# Reshaping a minibinder against a DinB-like protein

The starting design is a minibinder of 63 residues and three helices. It lays its second and third helices against the target, a DinB-like domain-containing protein from Bacillaceae. All the structures and outcomes here come from model predictions, and none from experiment.

Target sequence: MDHHEQVRQQLIKSVSGLSDEQLNTRAAKGSWTIAQVLEHLYLIETSIAAMIAHTVKHGESQPVEEKPIHLTVDRSKKVEAPDFARPDNRFFTRHELEEKLHQSRQRLRQITEQANPADLEAKSFPHPIFGPLNLKQWVEFVGYHEQRHLAQIEEIKAQLP

Starting binder sequence: MPFSIVDKLRSLFSSGSISATELMWMVMRTLLEFEDDEDEEKLYHELVKLLEEAQEYVKRKRQ

Computed backbone of the complex, before any changes:
């Protein structure tokens, strides 16, 4: 099983025992709720899937070297949420979030499965820190990004009243 | 024809109002929300060029 699929299974398991109220509880002032973390994961995955689709369609074939994207899980030094990436500050139900996460994963799978495998390796777009990542690496980046936020969810769970 | 959104994002990044990571996210959101039209390909390439500029900036700051 691919890493990003394994992480998704772990993510769903991690939140499966939580009530809607727990998902929306702000454990610390200025921090995200678990629901907001899940909404953020949906927004990022949907955005990356769209960018992959545009890059399959419009990108140049220019192979790039693989980057150490697994390091995404360990980046915690500057954790302020940017204004534009903040999830909505509202109540989210588990059903709503699970449906969104299913939809974003379905879209990611569809785009990657329909793409020519050669394009996934030959086409790329820039990550601001790692430099250019090919599209296969962007799919795996979704997994590592999600894994970092799974650790955040576990921290929030430990702080829930 | 230049896109006003590309100019706005460049200005935000150049002024230090947003980080390169924030810029990446905003670029992706722009393309996610963009409907099929005759300028899609040009918008894509201008946004990718902006991300390349931001990546080069980050690279220089880390060297």
């Amino acid at each position: 099983m691919d890493h990003h699929e394994q992480v998704r299974q772990q993510l769903i398991k991690s939140v499966s025992g939580l009530s809607d109220e727990q998902l929306n509880t702000r454990a610390a002032k200025g921090s995200w709720t678990i629901a907001q973390v899940l909404e953020h994961l949906y927004l990022i995955e949907t955005s990356i899937a769209a960018m992959i689709a545009h890059t399959v369609k419009h990108g140049e074939s220019q192979p790039v070297e693989e980057k150490p994207i697994h390091l995404t899980v360990d980046r915690s030094k500057k954790v302020e949420a940017p204004d534009f990436a903040r999830p909505d500050n509202r109540f989210f139900t588990r059903h709503e979030l699970e449906e969104k996460l299913h939809q974003s994963r379905q879209r990611l799978r569809q785009i990657t499965e329909q793409a020519n495998p050669a394009d996934l390796e030959a086409k790329s777009f820039p990550h601001p820190i790692f430099g250019p990542l090919n599209l296969k690496q962007w799919v795996e980046f979704v997994g590592y990004h999600e894994q970092r936020h799974l650790a955040q969810i576990e921290e929030i769970k430990a702080q829930l009243p | 024809m230049p896109f006003s959104i590309v100019d706005k994002l460049r200005s935000l990044f150049s002024s230090g109002s947003i980080s390169a990571t924030e810029l990446m996210w905003m670029v992706m959101r722009t393309l996610l929300e963009f409907e099929d039209d005759e300028d899609e390909e040009k918008l894509y390439h201008e946004l990718v060029k902006l991300l390349e500029e931001a990546q080069e900036y980050v690279k220089r700051k880390r060297q």

On binder helix 2, M24 lies against the target's H127, P128 and W138, while M28 reaches in among the target's S47, I48, M51, F125 and W138. Binder W25 meets the target's I44, F84 and A85. On helix 3, binder Y44 rests along the target's H54 and T55, binder L51 meets target P126, and binder Q55 meets target P128 and G131.

Each round makes one or more substitutions in the template, meaning the best design so far, and is compared with it.

## Helix 2 beside the target's T46 and A50

Round 1. Does L32Y give the binder better predicted affinity than the template has?

Result: Yes, better predicted affinity, and this variant becomes the template. The tyrosine, on helix 2, lies against the target's T46 and A50, just as leucine does. Nearby, binder R29 gains hydrogen bonds to target T46 and the backbone of target L43, and binder W25 reaches target F141, although binder Y44 loses target M51. A broad ring may cover these small side chains more fully and help its neighbours settle.

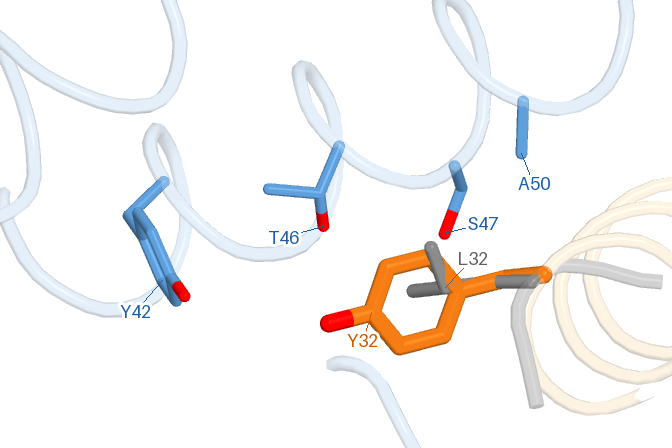
L32Y is shown near target Y42, T46, S47 and A50, with the old side chain gray, the new one orange and the target's residues blue. In every panel, a dashed line is a polar contact in that particular model; a bond that most other predictions lack is treated as absent in the text.

## Helix 3 and the start of helix 2

Round 2. With L51Y+V58F+R62E, would the binder be expected to hold the target more firmly?

Result: No, less firmly in the prediction, so the template stays. On helix 3, Y51 keeps leucine's contacts with target F125 and P126 and adds a hydrogen bond to the P126 backbone. F58 gives up valine's faint touch on target P128 and I129, and position 62 stays clear of the target. Elsewhere, binder M24 loses target H127, binder Y44 loses target F125, and one salt bridge gives way to another. Extra bulk may disturb the fit, but no single substitution can be blamed.

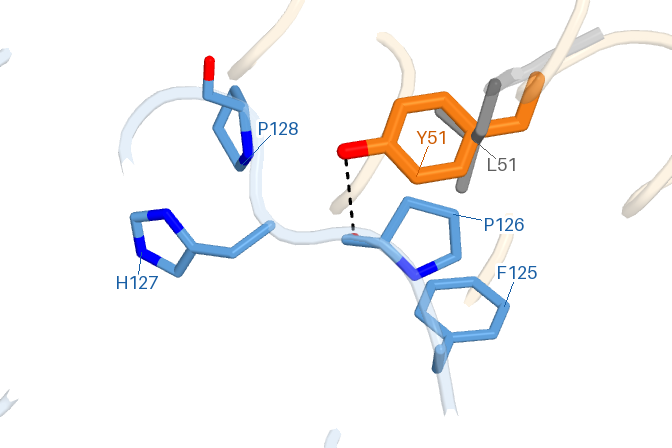
L51Y is shown beside target F125, P126, H127 and P128.

Round 3. How should T21E+E41G+E52K rank against the template in predicted binding?

Result: Level with the template, which stays. Position 21, early in helix 2, only grazes the target with either side chain. On helix 3, glycine at 41 gives up most of the contact with target H58, while lysine at 52 settles against target P126. Binder R29 also loses its hydrogen bonds to target L43 and S47. Either these contacts matter little or the gains and losses cancel.

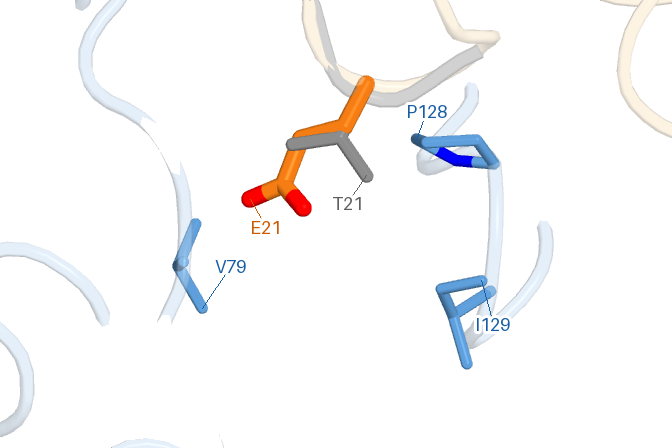
T21E is shown with target V79, P128 and I129.

Round 4. Is predicted binding better after M1G+E40S+Q55I, or not?

Result: Better, yes, and all three substitutions enter the template. Position 1 is away from the interface. On helix 3, serine at 40 surrenders glutamate's hydrogen bonds to target H54 and H58 and its salt bridge to target K57. Isoleucine at 55 lies against target P126 and P128, where glutamine meets P128 and G131, and binder E52 also closes on P126. Proline rings offer a nonpolar surface that plausibly suits isoleucine, though this round alone cannot assign the credit.

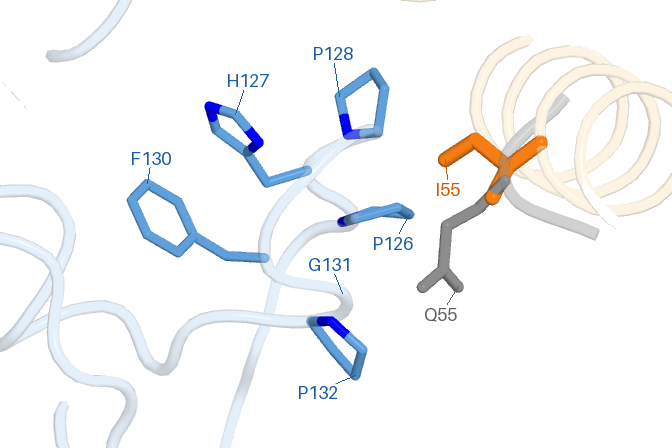
Q55I is shown with target P126, H127, P128, F130, G131 and P132.

Round 5. Judge the E22Q variant: does predicted binding drop?

Result: No, it holds steady, and the template is unchanged. In the template, E22 on helix 2 has no lasting contact with the target, and glutamine merely brushes target E80. Removing a negative charge near an acidic residue might seem useful, but the two are probably too loosely associated for it to matter.

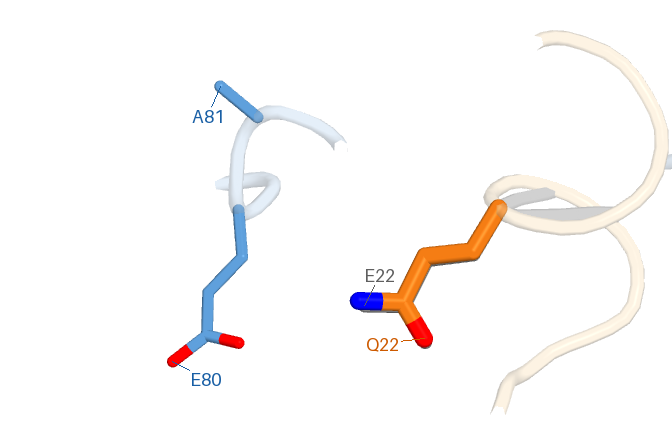
E22Q is shown near target E80 and A81.

Round 6. If I55Q is made, would you call the variant a stronger or weaker predicted binder?

Result: Weaker in the prediction, so I55 stays. Glutamine returns to target P128 and G131 and lets go of P126. Binder R29 and H45 each lose a hydrogen bond, while binder E22 and M26 gain contacts with target P82 and F84, respectively. This reversal isolates one substitution from round 4 and shows that isoleucine contributes, probably by covering both prolines with a nonpolar side chain. The separate effects of M1G and E40S remain unknown.

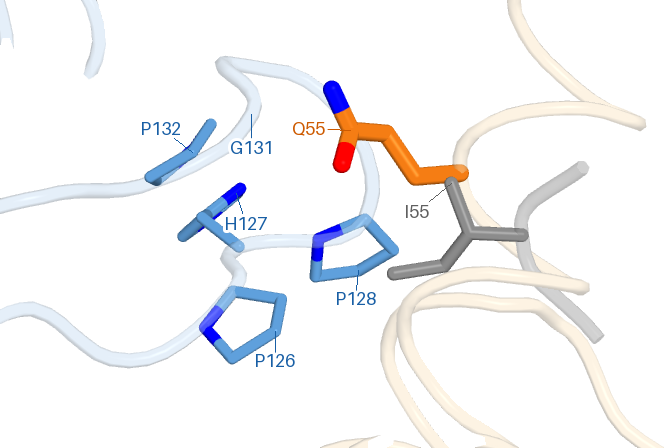
I55Q is shown with target P126, H127, P128, G131 and P132.

## The target's loops around P82 and H127

Round 7. Does T21Y improve on the template's predicted affinity?

Result: No, the predicted affinity is about equal, and T21 stays. Threonine only skims target P128, whereas tyrosine is long enough to lean on target H127. Binder H45 meanwhile loses its hydrogen bond to the backbone of target H58. A new ring contact at the edge of an interface does not necessarily bring a net gain.

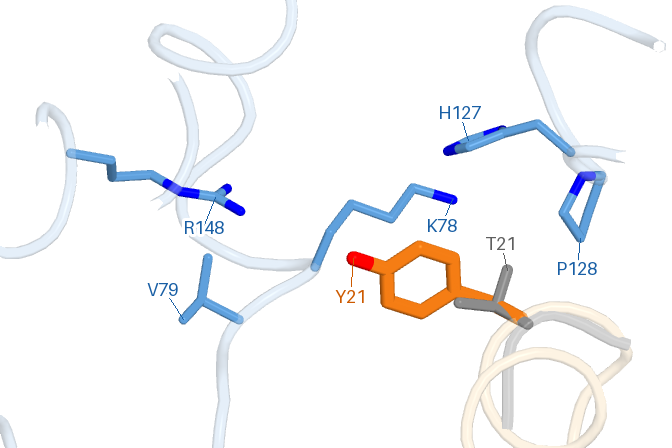
T21Y is shown among target K78, V79, H127, P128 and R148.

Round 8. Would E22Q+W25L+V58E be expected to make the binder hold on more firmly?

Result: No, about as firmly as before in the prediction, and the template stands. Binder positions 22 and 58 stay off the target. On helix 2, W25 spans the target's I44, I48, P82, F84 and F141, while leucine retains only I44 and F84. That so much contact can go is surprising. Perhaps a hydrophobic side chain against I44 and F84 supplies most of what this site needs.

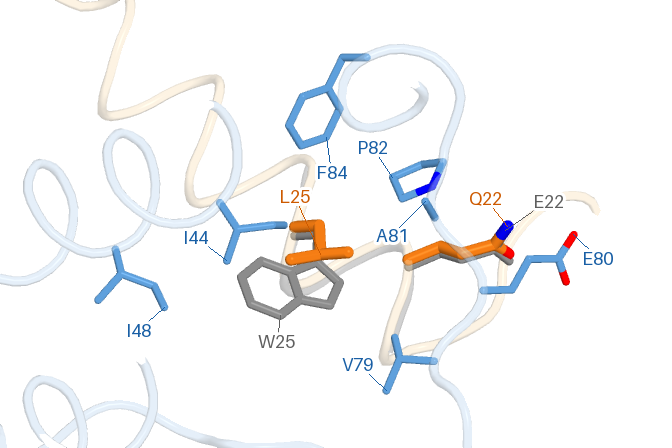
W25L and E22Q are shown with target I44, I48, V79, E80, A81, P82 and F84.

Round 9. Where should M24Y+V27Y+L51K rank against the template in predicted binding?

Result: Far below the template, which is kept. No reliable bound arrangement emerges, so only the old contacts can guide us. On helix 2, M24 fits against target H127, P128 and W138, and V27 just reaches target F125. On helix 3, L51 covers target F125 and P126. Two rigid rings could crowd this patch, and lysine brings a charge to a nonpolar surface. Any or all of these could be responsible.

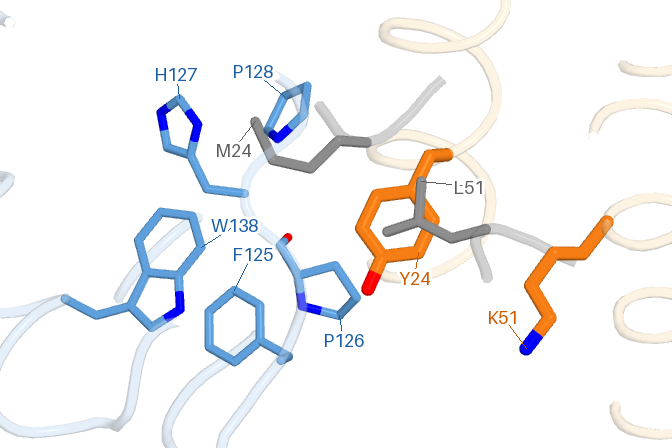
The sites of M24Y and L51K are shown with target F125, P126, H127, P128 and W138.

## The P126 edge and the binder's outer surface

Round 10. After S19N+E22Q+E52K, is predicted binding better, or not?

Result: Not better; it is essentially unchanged, and none of these is carried forward. Binder positions 19, in a loop, and 22 do not engage the target before or after. Lysine at 52 rests on target P126 as glutamate does. The proline probably meets the hydrocarbon stem that both side chains share, which would explain why reversing the charge matters so little.

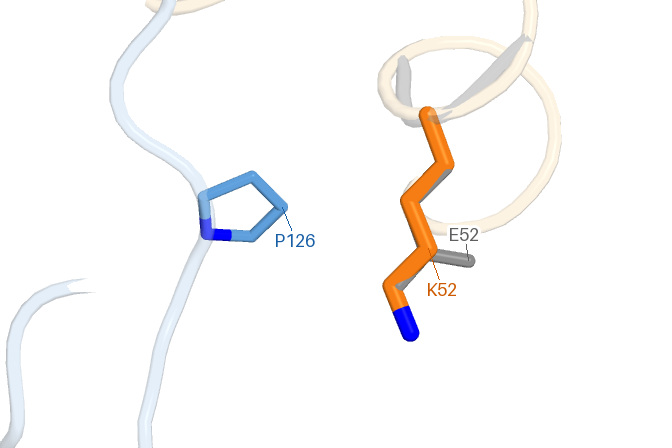
E52K is shown beside target P126.

Round 11. Consider D7A: does predicted binding to the target drop?

Result: No, it holds steady, and the template keeps D7. This position lies on helix 1, and neither aspartate nor alanine contacts the target. Alanine generally favors a helix, but any such benefit does not show in the predicted binding.

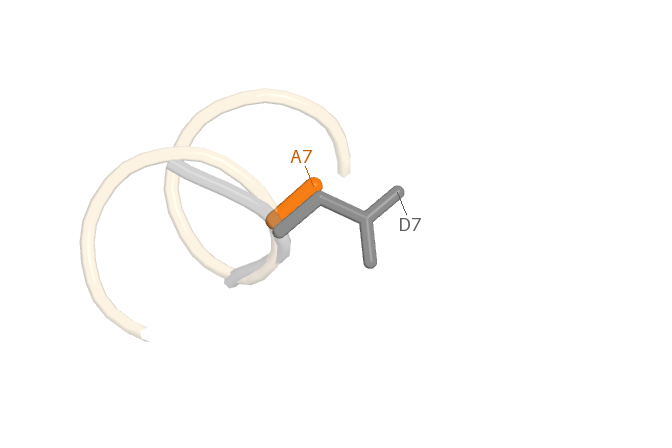
D7A is shown with no target residue close enough to be drawn.

## The target's helix from L43 to H58, and nearby P126

Round 12. Would you call M24Q+M28D+R29F a stronger or weaker predicted binder?

Result: Much weaker in the prediction, and the template stays. The model cannot place this variant on the target with confidence. All three positions lie on helix 2. In the template, M24 and M28 both meet target W138, and M28 also nestles against target I48, M51 and F125. R29 hydrogen-bonds to target T46, S47 and the L43 backbone. Burying aspartate among hydrophobic residues should be costly, glutamine is more polar than methionine, and phenylalanine cannot make arginine's hydrogen bonds. Their shares of the loss cannot be separated.

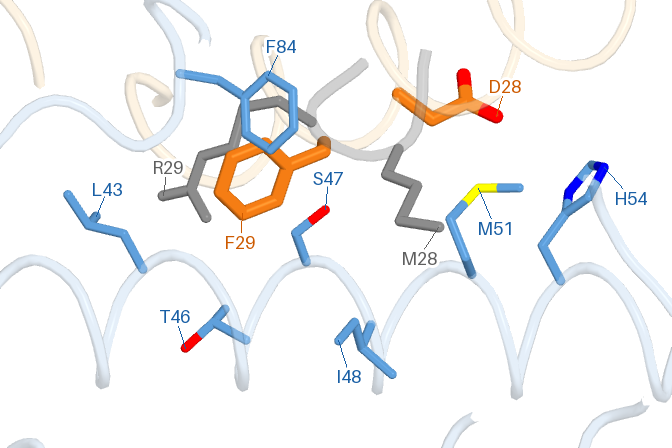
The sites of R29F and M28D are shown with target L43, T46, S47, I48, M51, H54 and F84.

Round 13. Does E52L give better predicted affinity than the template has?

Result: No, about equal predicted affinity, so E52 remains. Leucine lies against target P126, as glutamate does. A nonpolar side chain helps at binder position 55, beside the same proline, but position 52 may be too exposed to offer a similar reward.

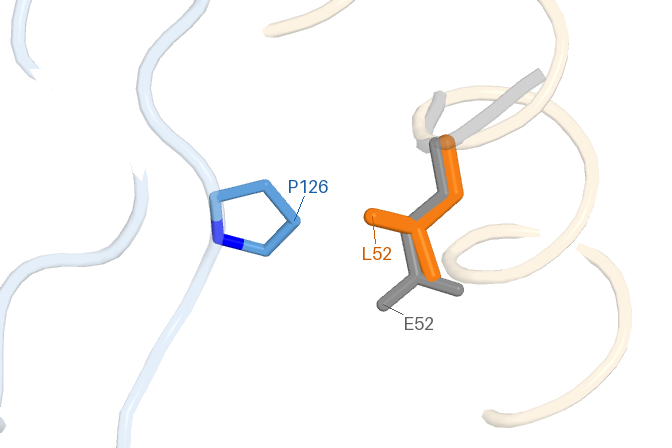
E52L is shown next to target P126.

Round 14. With Y32M+E41Q+Y44D, is the binder expected to grip the target more firmly?

Result: No, far less firmly in the prediction, and the template is retained. The variant yields no dependable model of the complex. In the template, Y32 covers target T46 and A50, and E41 touches target H58. Binder Y44 stretches along target H54, T55, H58 and G59 and hydrogen-bonds to T55. A short, charged aspartate could hardly replace that ring, making Y44D a plausible cause, but the round also removes the tyrosine that helps in round 1.

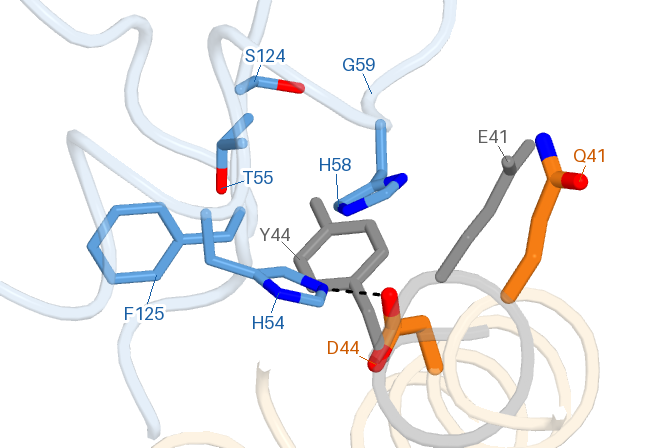
The sites of Y44D and E41Q are shown with target H54, T55, H58, G59, S124 and F125.

## The rim of the interface

Round 15. How should E52D rank against the template in predicted binding?

Result: Level with the template, which stays. Aspartate keeps the charge but is one carbon shorter, and it scarcely reaches target P126. Since weakening this contact has no evident cost, it probably contributes little.

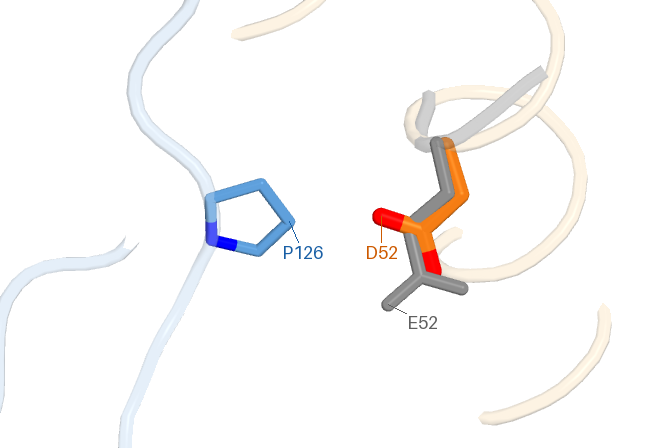
E52D is shown near target P126.

Round 16. Is predicted binding better with F34Y+E52K+K61R, or not?

Result: Not better; it is about the same, and the template stands. In the binder loop after helix 2, F34 grazes target H54, and tyrosine loses even that. K52 again rests on target P126, and binder position 61 is clear of the target with either basic side chain. The main contacts appear undisturbed.

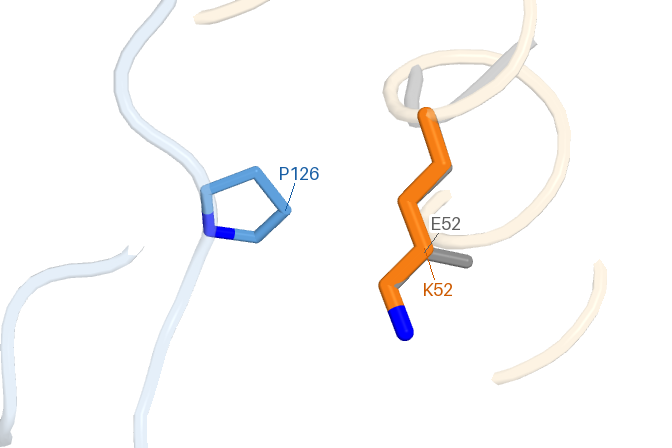
E52K is shown with target P126.

Round 17. Judge T21Y+D36N+E41G: does predicted binding fall?

Result: No, it holds steady, and the template is unchanged. Here Y21 leans on target V79, whereas in round 7 it meets H127, which suggests it has no single preferred seat. Binder loop position 36 stays off the target, and G41 again nearly loses target H58. Binder Y44 gains target F125, while binder R29 loses its bond to the target's L43 backbone.

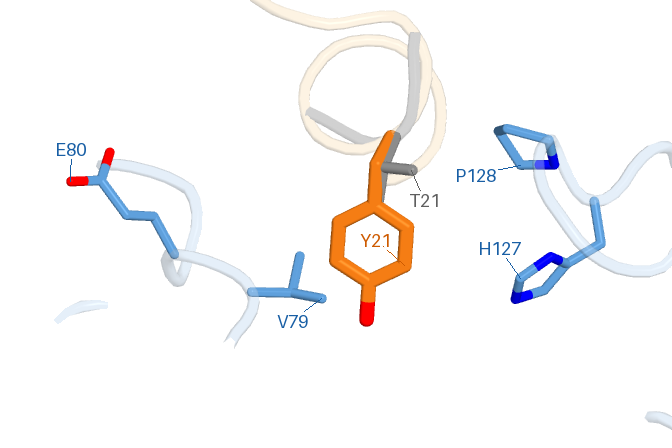
T21Y is shown with target V79, E80, H127 and P128.

Round 18. If F34M is made, is the predicted binder stronger or weaker?

Result: Neither; predicted binding is comparable to before, and F34 stays. Flexible methionine settles against target H54, which phenylalanine only brushes. Binder L31 and Y44 already meet that histidine, so further cover may add little.

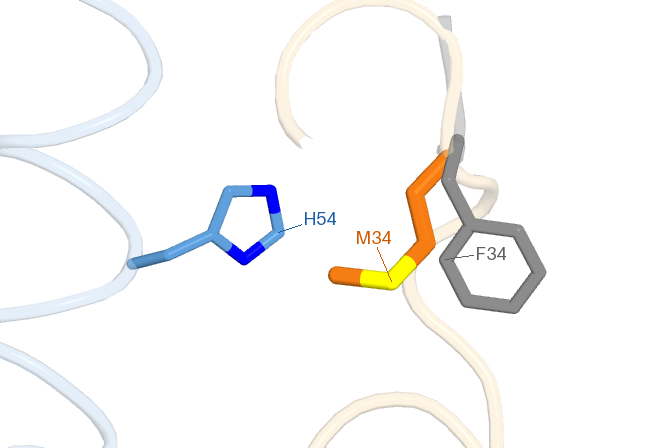
F34M is shown beside target H54.

Round 19. Does E41R give the binder better predicted affinity than the template?

Result: No, about equal predicted affinity, and E41 stays. Arginine lies against target H58 just as glutamate does. With glycine also tolerated in rounds 3 and 17, this helix 3 position seems to depend little on charge or size.

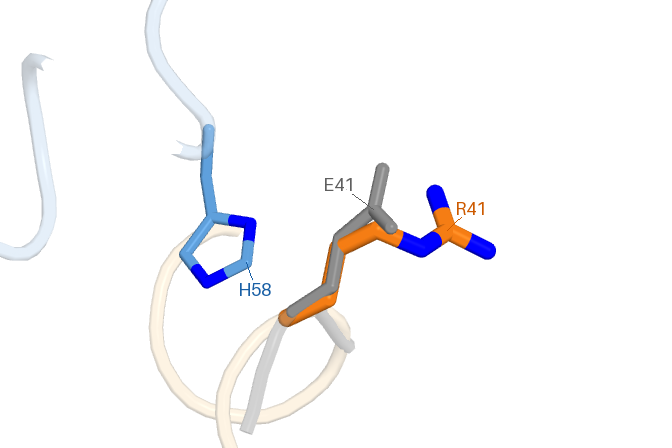
E41R is shown beside target H58.

## What the target wants from a binder

The best design overall is the template from round 4, carrying M1G+L32Y+E40S+Q55I. It is predicted to bind better than the starting design, and its interface is modelled with confidence.

Final binder sequence: GPFSIVDKLRSLFSSGSISATELMWMVMRTLYEFEDDEDSEKLYHELVKLLEEAIEYVKRKRQ

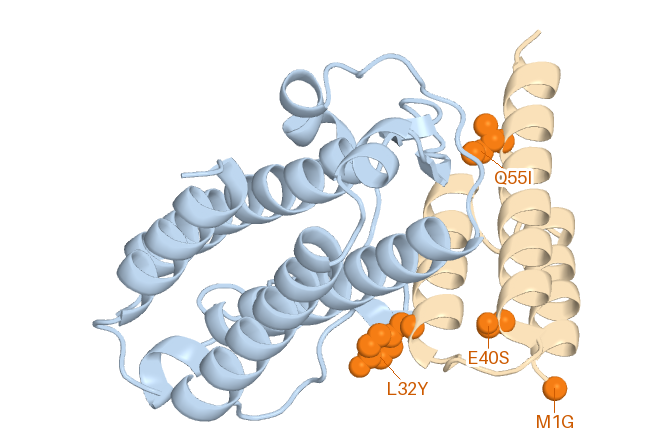
The whole final complex is shown with the target pale blue, the binder pale orange and the side chains that differ from the start as orange spheres.

The predictions favor tyrosine over leucine at binder position 32, against target T46 and A50, and isoleucine over glutamine at 55, across target P126 and P128. These preferences have the clearest support, because each is tested alone.

They also favor keeping the hydrophobic center: binder M24 and M28 against the patch around target W138, binder L51 on target F125 and P126, and binder Y44 along target H54 to G59. Binder R29 supplies hydrogen bonds beside that center. The evidence here comes from combined substitutions, which warn against placing charges at 28, 44 or 51 and against crowding 24, 27 or 51 with aromatic rings. Binder position 25 faces a hydrophobic site, but leucine appears to serve about as well as tryptophan.

Binder positions 7, 21, 22, 34, 41 and 52 show little preference among the residues tried, and the polar contacts of E40 can be given up in a design that improves overall. The predictions favor well-fitted nonpolar and aromatic side chains over the target's hydrophobic patches, and give little reward for extra contacts or altered charges at the rim.